Our target is a Fur family transcriptional regulator from Streptomycetaceae; proteins of this family typically control genes in response to metal ions. The sequence we work with may be one domain of it.

Target: MIQRLRDVGLRVTGPRLEVLRVLSSGEHLDVEAITNAARDRLGTLTSQAVYDMLRHFLDTGLVTKFDRPGWPAVFEIGDTPHQHALCVTCGQVVNISVTPEEIPRKRLRGWNLDSVEITFKGDCPDCR

Our binder is a nanobody, and this is the starting design.

Starting binder: EVQLVESGGGLVQAGGSLRLSCVASGIIDKKAGRAWYRQPPGNERDWVATISIKGTLYADSVKGRFTVSRDNAKNTLYLQMNSLEPEDTATYYCWDVKLEIWGQGTLVTVSS

Co-folded model of the target and the binder:
Amino acid sequence: MIQRLRDVGLRVTGPRLEVLRVLSSGEHLDVEAITNAARDRLGTLTSQAVYDMLRHFLDTGLVTKFDRPGWPAVFEIGDTPHQHALCVTCGQVVNISVTPEEIPRKRLRGWNLDSVEITFKGDCPDCR
Amino acid sequence: EVQLVESGGGLVQAGGSLRLSCVASGIIDKKAGRAWYRQPPGNERDWVATISIKGTLYADSVKGRFTVSRDNAKNTLYLQMNSLEPEDTATYYCWDVKLEIWGQGTLVTVSS
């Protein structure tokens, strides 16, 4: 984590390291969950401070954001692109690996298409 | 087929309270997440609160002042708004996560 902060030109601070450590579990966490988990070790930490750190991490690609209509956005470490499944009952998000061969290529006249995002929606095992 | 209808909006003085209702007409999945959003005049629609089987979540700006609840027997979602501020002035919408539908909205105006 220290070297990853330096590689993107961000100062290494205790709060930044702790937020990145919390996200390294591979979970998708909203700002409140990140703040509560980081506060357990840091003592004091505001959600505004976490939001400000996440903005810098988003700008550098260290973290990615996934919007959930009807719930707060969640954040994860931005290592590798992947797709998501969303539980429409409880808001749980999990990663789904999709190979390039599983993604159909499309042409749209006049467009230069650079990426595709797929979200699977349904009920998680706990909500089915 | 399914419609969401918000009600309970109106004009209120700062510091006052209002209770909004969102009634679903038709068959809905009672376990699906439901949310309140608001759109201040001239601004984008902002998330306010969500209720799901895992509990309730609130935007920081309303936490401690607003309470979301639901009555599944009446297919009704509620938003209790206390300690209202002029910044809470907006059209309030409900949203069903599974059906991905909006209500028509109810206007709340908070005067100083």

Residue numbers simply count along each chain as shown, so they don't follow an antibody numbering scheme. Every pose we look at, and every gain, loss or tie, is calculated, not observed at the bench.

Let's see how the starting design is predicted to sit. The middle of the interface is a target loop, Arg68 to Pro72. The binder's Ala35 and Tyr37 pack against the target's Gly70, and the Tyr37 side chain also hydrogen-bonds to that glycine's backbone. In CDR2, binder Thr50 does the same and touches target Trp71, while Ser52 lies on Trp71 too. Binder Trp47 and Leu57 cover target Pro72, and CDR3's Trp95 covers Pro69. A second patch runs along target Val88, Thr89 and Cys90, where binder Gly33 forms a backbone-to-backbone hydrogen bond with Val88. Charges sit around the rim: binder Lys63 pairs with target Glu32, and binder Glu100 with target Lys121. One feature looks awkward, since binder Asp29 lies near target Asp123, and both are negative.

We change this design step by step, always comparing with the running best. The first mutation is Gly33His, in CDR1. It is expected to hurt, so the starting design stays. Glycine's backbone bond to target Val88 is no longer placed reliably once histidine is there. Probably the spot, close against the target, has little room for a large ring.

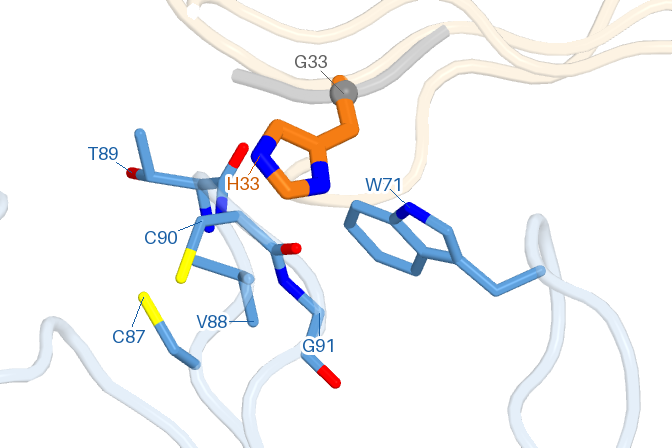
Gly33His laid onto the earlier design's pose, with the old side chain in gray, the new one in orange and target residues including Trp71, Val88 and Thr89 in blue. These views use one predicted model apiece and draw its polar contacts as dashes; only those that persist from model to model count as bonds in the text.

The second design pairs Gly33Asp with Thr50Val in CDR2. The pair is expected to hurt, and we keep the running best. Neither new residue settles into a dependable position. Valine's side chain cannot make the hydrogen bond that threonine gives to the backbone of target Gly70, and aspartate brings a charge to a tight spot, but we can't divide the blame between them.

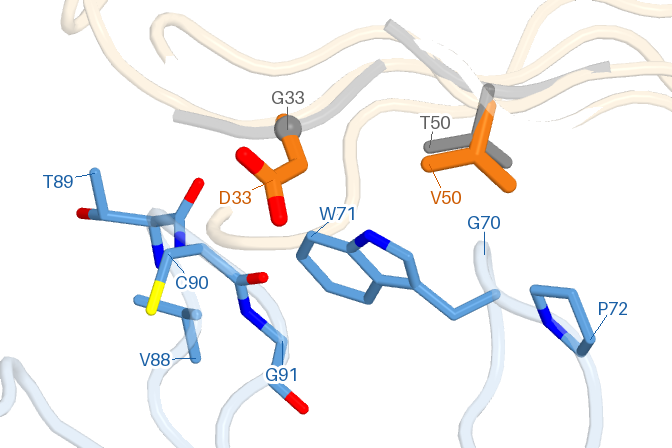
Gly33Asp and Thr50Val laid onto the earlier design's pose, beside target Gly70, Trp71 and Val88.

Next, Gly33Asp appears again, now with Trp95His in CDR3. This, too, is expected to hurt, and it is set aside. Trp95 packs on target Pro69 in the running best, and histidine, smaller and more polar, has no clear contact in its place. Again the two mutations come as a pair, so neither can be singled out.

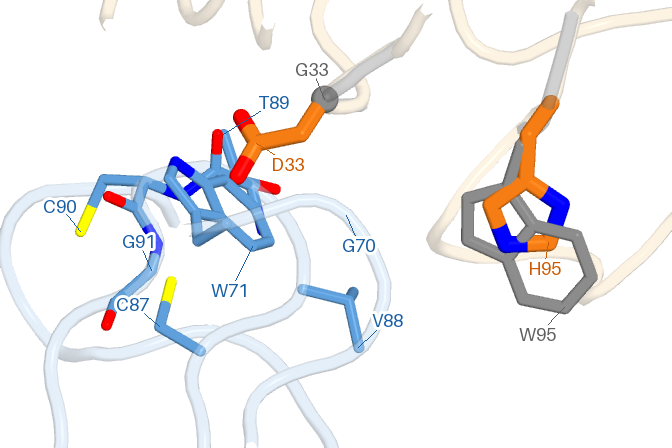
Gly33Asp and Trp95His laid onto the earlier design's pose, near target Gly70, Trp71 and Val88.

Now a single mutation next door, Ala32Thr. It is expected to make little difference, and the running best doesn't change. Both alanine and threonine only graze target Val88 and Thr89. The neighboring Lys31 does lose its side-chain hydrogen bond to the backbone of target Cys127, yet the prediction hardly moves. Keep that in mind: this bond, by itself, does not seem decisive.

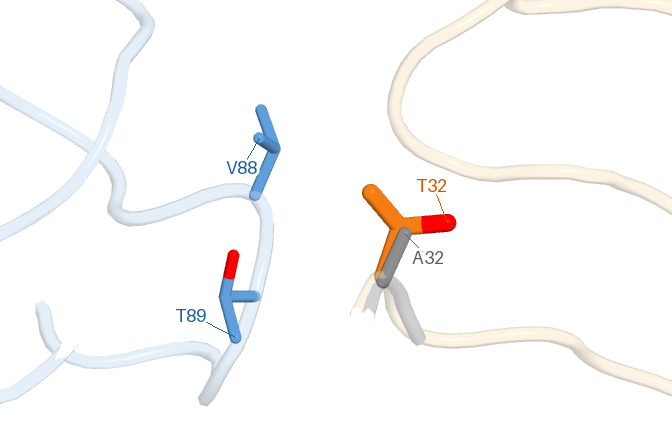
Ala32Thr beside target Val88 and Thr89.

At the rim, Glu100Gln swaps a CDR3 acid for its neutral look-alike. It is expected to hurt, and Glu100 stays. The two side chains are nearly the same size, but glutamine has no negative charge to offer target Lys121, and the salt bridge goes. Charge is the likely reason.

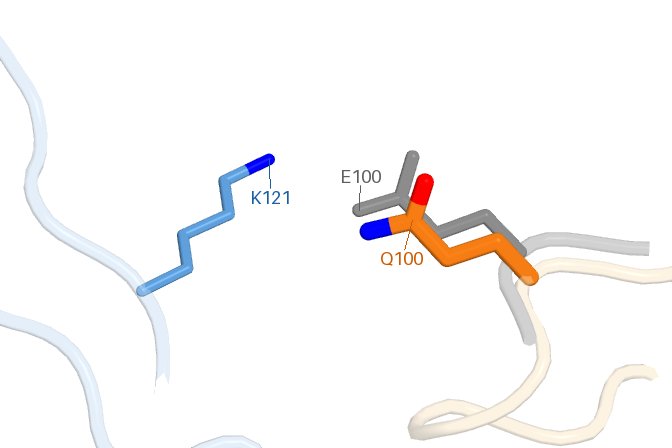
Glu100Gln facing target Lys121.

Two positions earlier in CDR3 we try Lys98Ser. It is expected to be about neutral, so nothing is carried forward. Lysine packs along target Val88, while serine, much shorter, only grazes it. Losing that contact apparently costs little, which suggests that lysine isn't contributing much here.

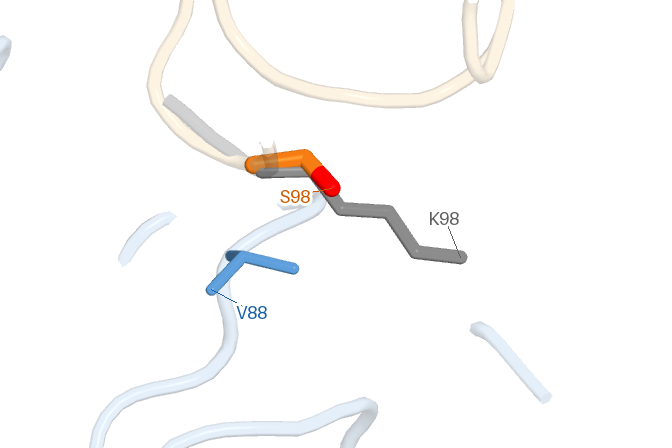
Lys98Ser next to target Val88.

The same position changes again in the next design, Lys98Tyr, together with Ser52Val in CDR2. The pair is expected to hurt and is dropped. Ser52 rests on target Trp71 before the change; afterward neither valine nor tyrosine can be placed with confidence. Since Lys98 could become serine at little cost, loss of its packing alone is a poor explanation. Beyond that, the contacts don't tell us which mutation matters.

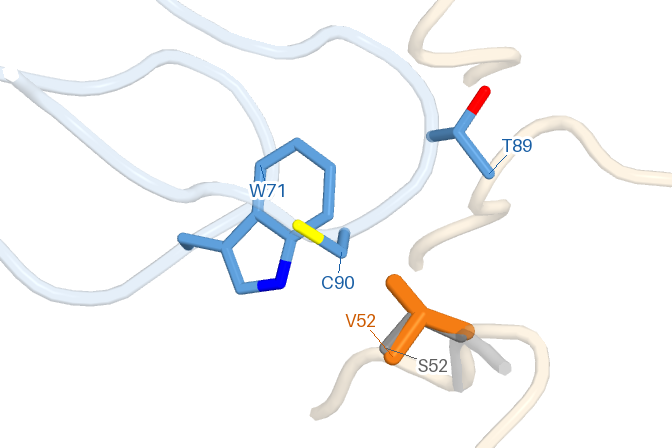
Ser52Val laid onto the earlier design's pose, near target Trp71, Thr89 and Cys90.

Back in CDR2, Thr50Ser trims one methyl group. It is expected to change little, and Thr50 remains. Serine keeps the side-chain hydrogen bond to the backbone of target Gly70 but gives up the packing on Gly70 and Trp71. Perhaps the retained polar contact is enough to hold things level.

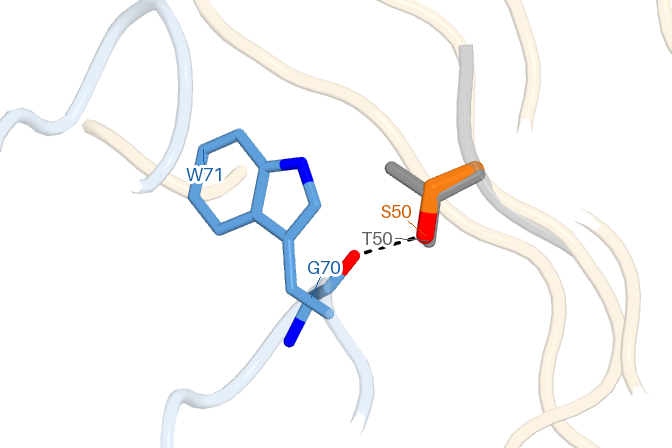
Thr50Ser beside target Gly70 and Trp71.

Leu57Gly comes next, at the far end of CDR2. It is expected to hurt, and leucine is kept. Leu57 covers target Pro72, and glycine has no side chain with which to do so. In this version of the binder, that lost greasy contact is a reasonable suspect.

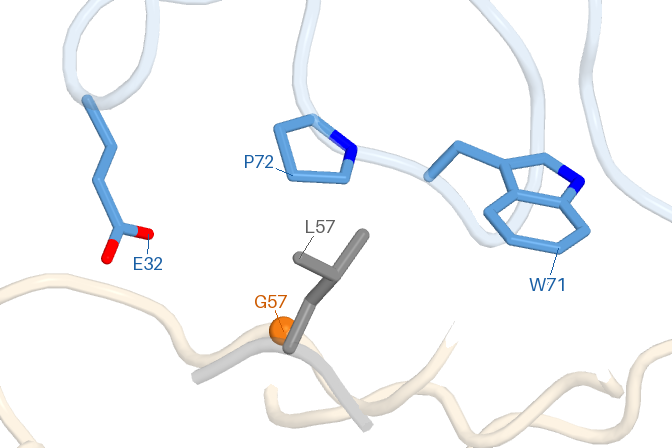
Leu57Gly near target Glu32, Trp71 and Pro72.

In CDR1, we turn to Lys31Tyr. It is expected to hurt, and the running best holds. The lysine's hydrogen bond to the backbone of target Cys127 is gone, but Ala32Thr lost that bond too, without much penalty. A likelier factor is the missing positive charge, in a region where target Asp123 and Asp126 are both negative.

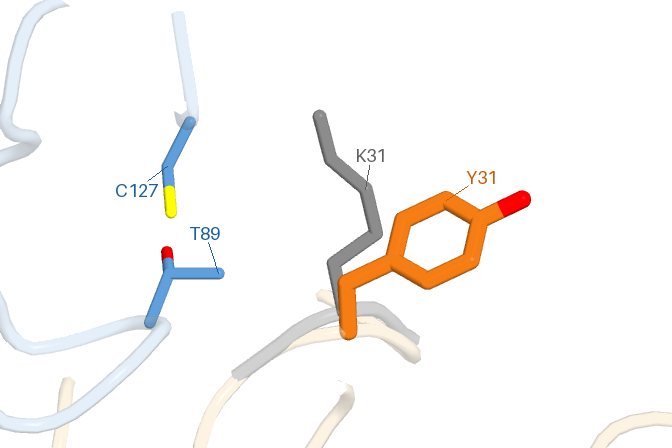
Lys31Tyr beside target Thr89 and Cys127.

The following design joins Ala32Asp with Leu57Pro. It is expected to hurt, and neither mutation is kept. Position 57 again loses its dependable contact with target Pro72, and the new aspartate in CDR1 has no clear partner. Aspartate also adds negative charge on the side of the binder that faces target acids, which may not help, though the pair can't be separated.

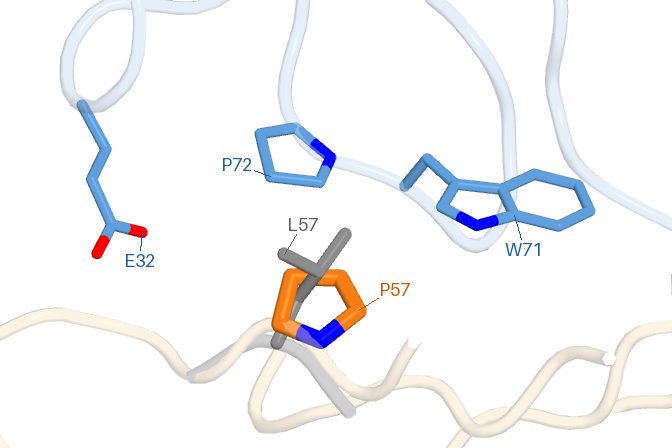
Leu57Pro near target Glu32, Trp71 and Pro72.

We return to the salt bridge with Glu100Asp. It is expected to hurt, so Glu100 survives once more. This time the negative charge is preserved, but the side chain is shorter by one carbon, and the pairing with target Lys121 is no longer seen reliably. Set beside the glutamine result, this suggests that both charge and reach count.

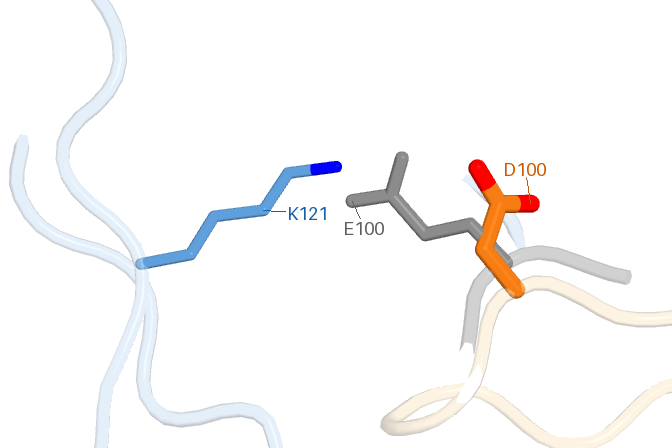
Glu100Asp facing target Lys121.

Now Lys98Arg, one positive side chain for another. It is expected to help, and Arg98 joins the running best. Arginine still packs on target Val88, as lysine does, and adds a salt bridge with target Asp123. Because removing the lysine made little difference, the new charge pair is the natural candidate for the gain.

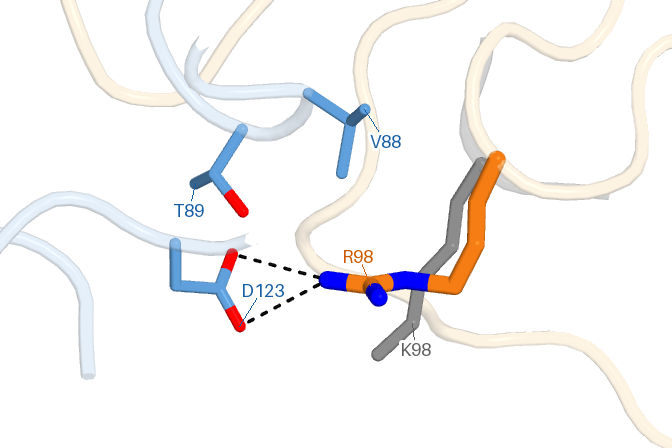
Lys98Arg near target Val88, Thr89 and Asp123.

With Arg98 in place, the next design combines Lys31His and Ala32Leu. It is expected to hurt badly, and we go back to the running best. Histidine, which is mostly neutral at ordinary pH, takes the place of a full positive charge, and leucine puts more bulk where alanine only grazed target Val88 and Thr89. Either could contribute; the pair doesn't say which.

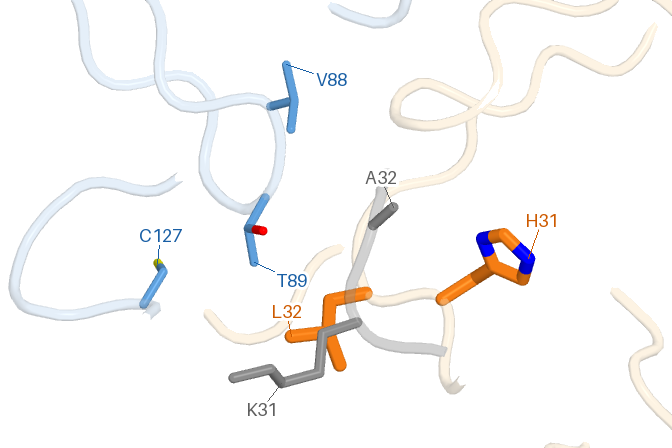
Lys31His and Ala32Leu near target Val88, Thr89 and Cys127.

Two CDR2 mutations follow, Thr50Asn and Ile53Val. Together they are expected to help, and both are carried forward. Asn50 keeps every contact Thr50 had and adds a hydrogen bond to target Trp71. Val53 still packs on Thr89, but touches Cys90 where isoleucine touched Cys127. Binder Trp47 also gains packing on Gly70 and a side-chain hydrogen bond to its backbone. The polar amide of asparagine may be part of the gain, but the mutations arrive together.

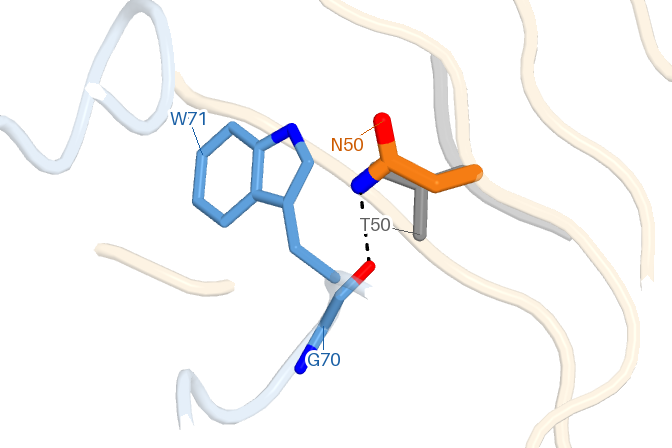
Thr50Asn beside target Gly70 and Trp71.

From there, we look at Asn50Arg with Glu100Val. This pair is expected to hurt badly and goes no further. Valine cannot form a salt bridge with target Lys121, and both milder changes at position 100 already looked harmful. Arginine at position 50 finds no dependable pose either, so its share of the damage remains open.

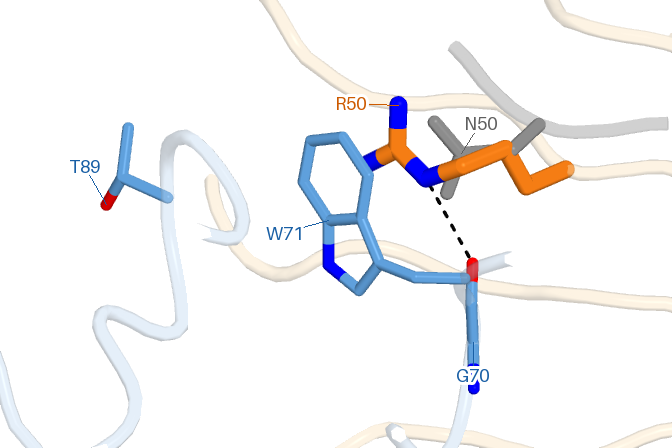
Asn50Arg near target Gly70, Trp71 and Thr89.

The next design carries Gly33Ala and Trp95Met. It is expected to help, and both mutations enter the running best. Ala33 keeps the backbone bond to target Val88 and now packs on Trp71, while Met95 still covers Pro69. There are losses as well: Asn50 gives up its packing on Gly70 and its bond to Trp71, and Val97 leaves Trp71, although Leu57 now reaches it. A plausible reading is that a methyl group is small enough for position 33, where histidine was not.

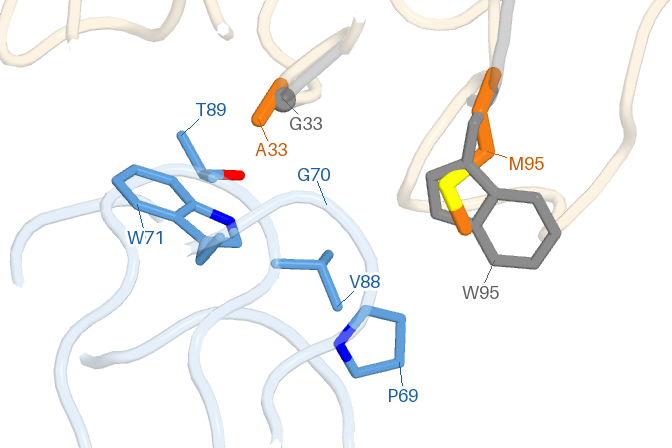
Gly33Ala and Trp95Met near target Pro69, Gly70, Trp71 and Val88.

Then come Asn50Trp and Leu57Asp, both in CDR2. The pair is expected to help, and it is carried forward. Trp50 gives up asparagine's hydrogen bond to the backbone of target Gly70 and packs on Trp71 instead, aromatic against aromatic. Asp57 has no steady target contact, though Leu57 had packed on Trp71 and Pro72. Elsewhere, Lys31 gains a salt bridge with target Asp123, Ala32 packs on Val88, and Ser52 bonds to the backbone of Thr89. Trp50 may make up for the lost leucine, but that is only an inference.

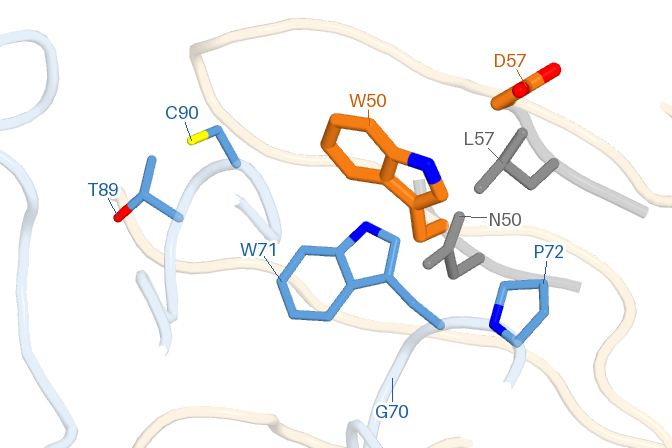
Asn50Trp and Leu57Asp near target Gly70, Trp71, Pro72 and Thr89.

This is the overall best design, and it is expected to be a large improvement on the start. It differs by Gly33Ala, Thr50Trp, Ile53Val, Leu57Asp, Trp95Met and Lys98Arg. Its modelled interface is held with only moderate confidence, and one blemish is that binder Asp60 lies close to target Glu32, both negative.

Final binder: EVQLVESGGGLVQAGGSLRLSCVASGIIDKKAARAWYRQPPGNERDWVAWISVKGTDYADSVKGRFTVSRDNAKNTLYLQMNSLEPEDTATYYCMDVRLEIWGQGTLVTVSS

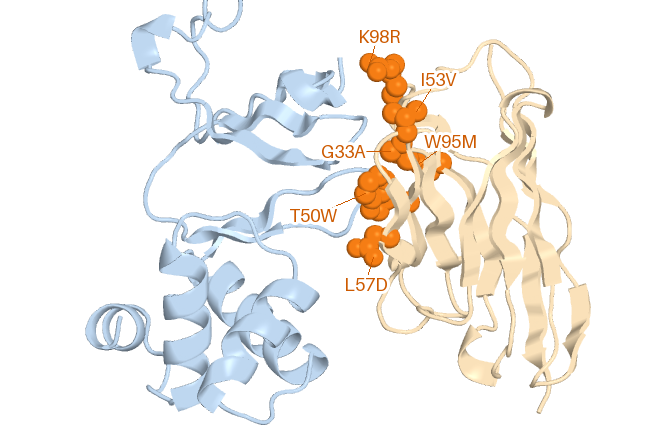
The whole final complex, with the target in pale blue, the binder in pale orange and the side chains that differ from the start as orange spheres.

So what does this target seem to want? The predictions favor a positive rim facing target Asp123: arginine at binder position 98, and lysine at 31, where tyrosine looks harmful. At position 100 they favor glutamate, with both its charge and its length, opposite target Lys121; glutamine and aspartate each fall short on their own.

Position 33 calls for something very small. Glycine works, alanine appears in an improved pair, and histidine alone is unfavorable. Aspartate there appears only in losing pairs. At position 32, alanine or threonine is tolerated, while aspartate and leucine show up only in poor combinations.

Around target Trp71, position 50 is flexible. Threonine and serine look equivalent, and asparagine and then tryptophan arrive in improved pairs, so either a polar contact or a flat aromatic surface may serve. Valine and arginine appear there only in losing pairs. Position 95 accepts tryptophan or methionine over target Pro69, both large and greasy, whereas histidine is untested on its own.

Position 57 teaches caution. Losing leucine to glycine looks harmful early on, yet aspartate is accepted once it comes with Trp50. What a position needs can depend on its neighbors, so the predictions favor rechecking old conclusions whenever the surrounding interface changes.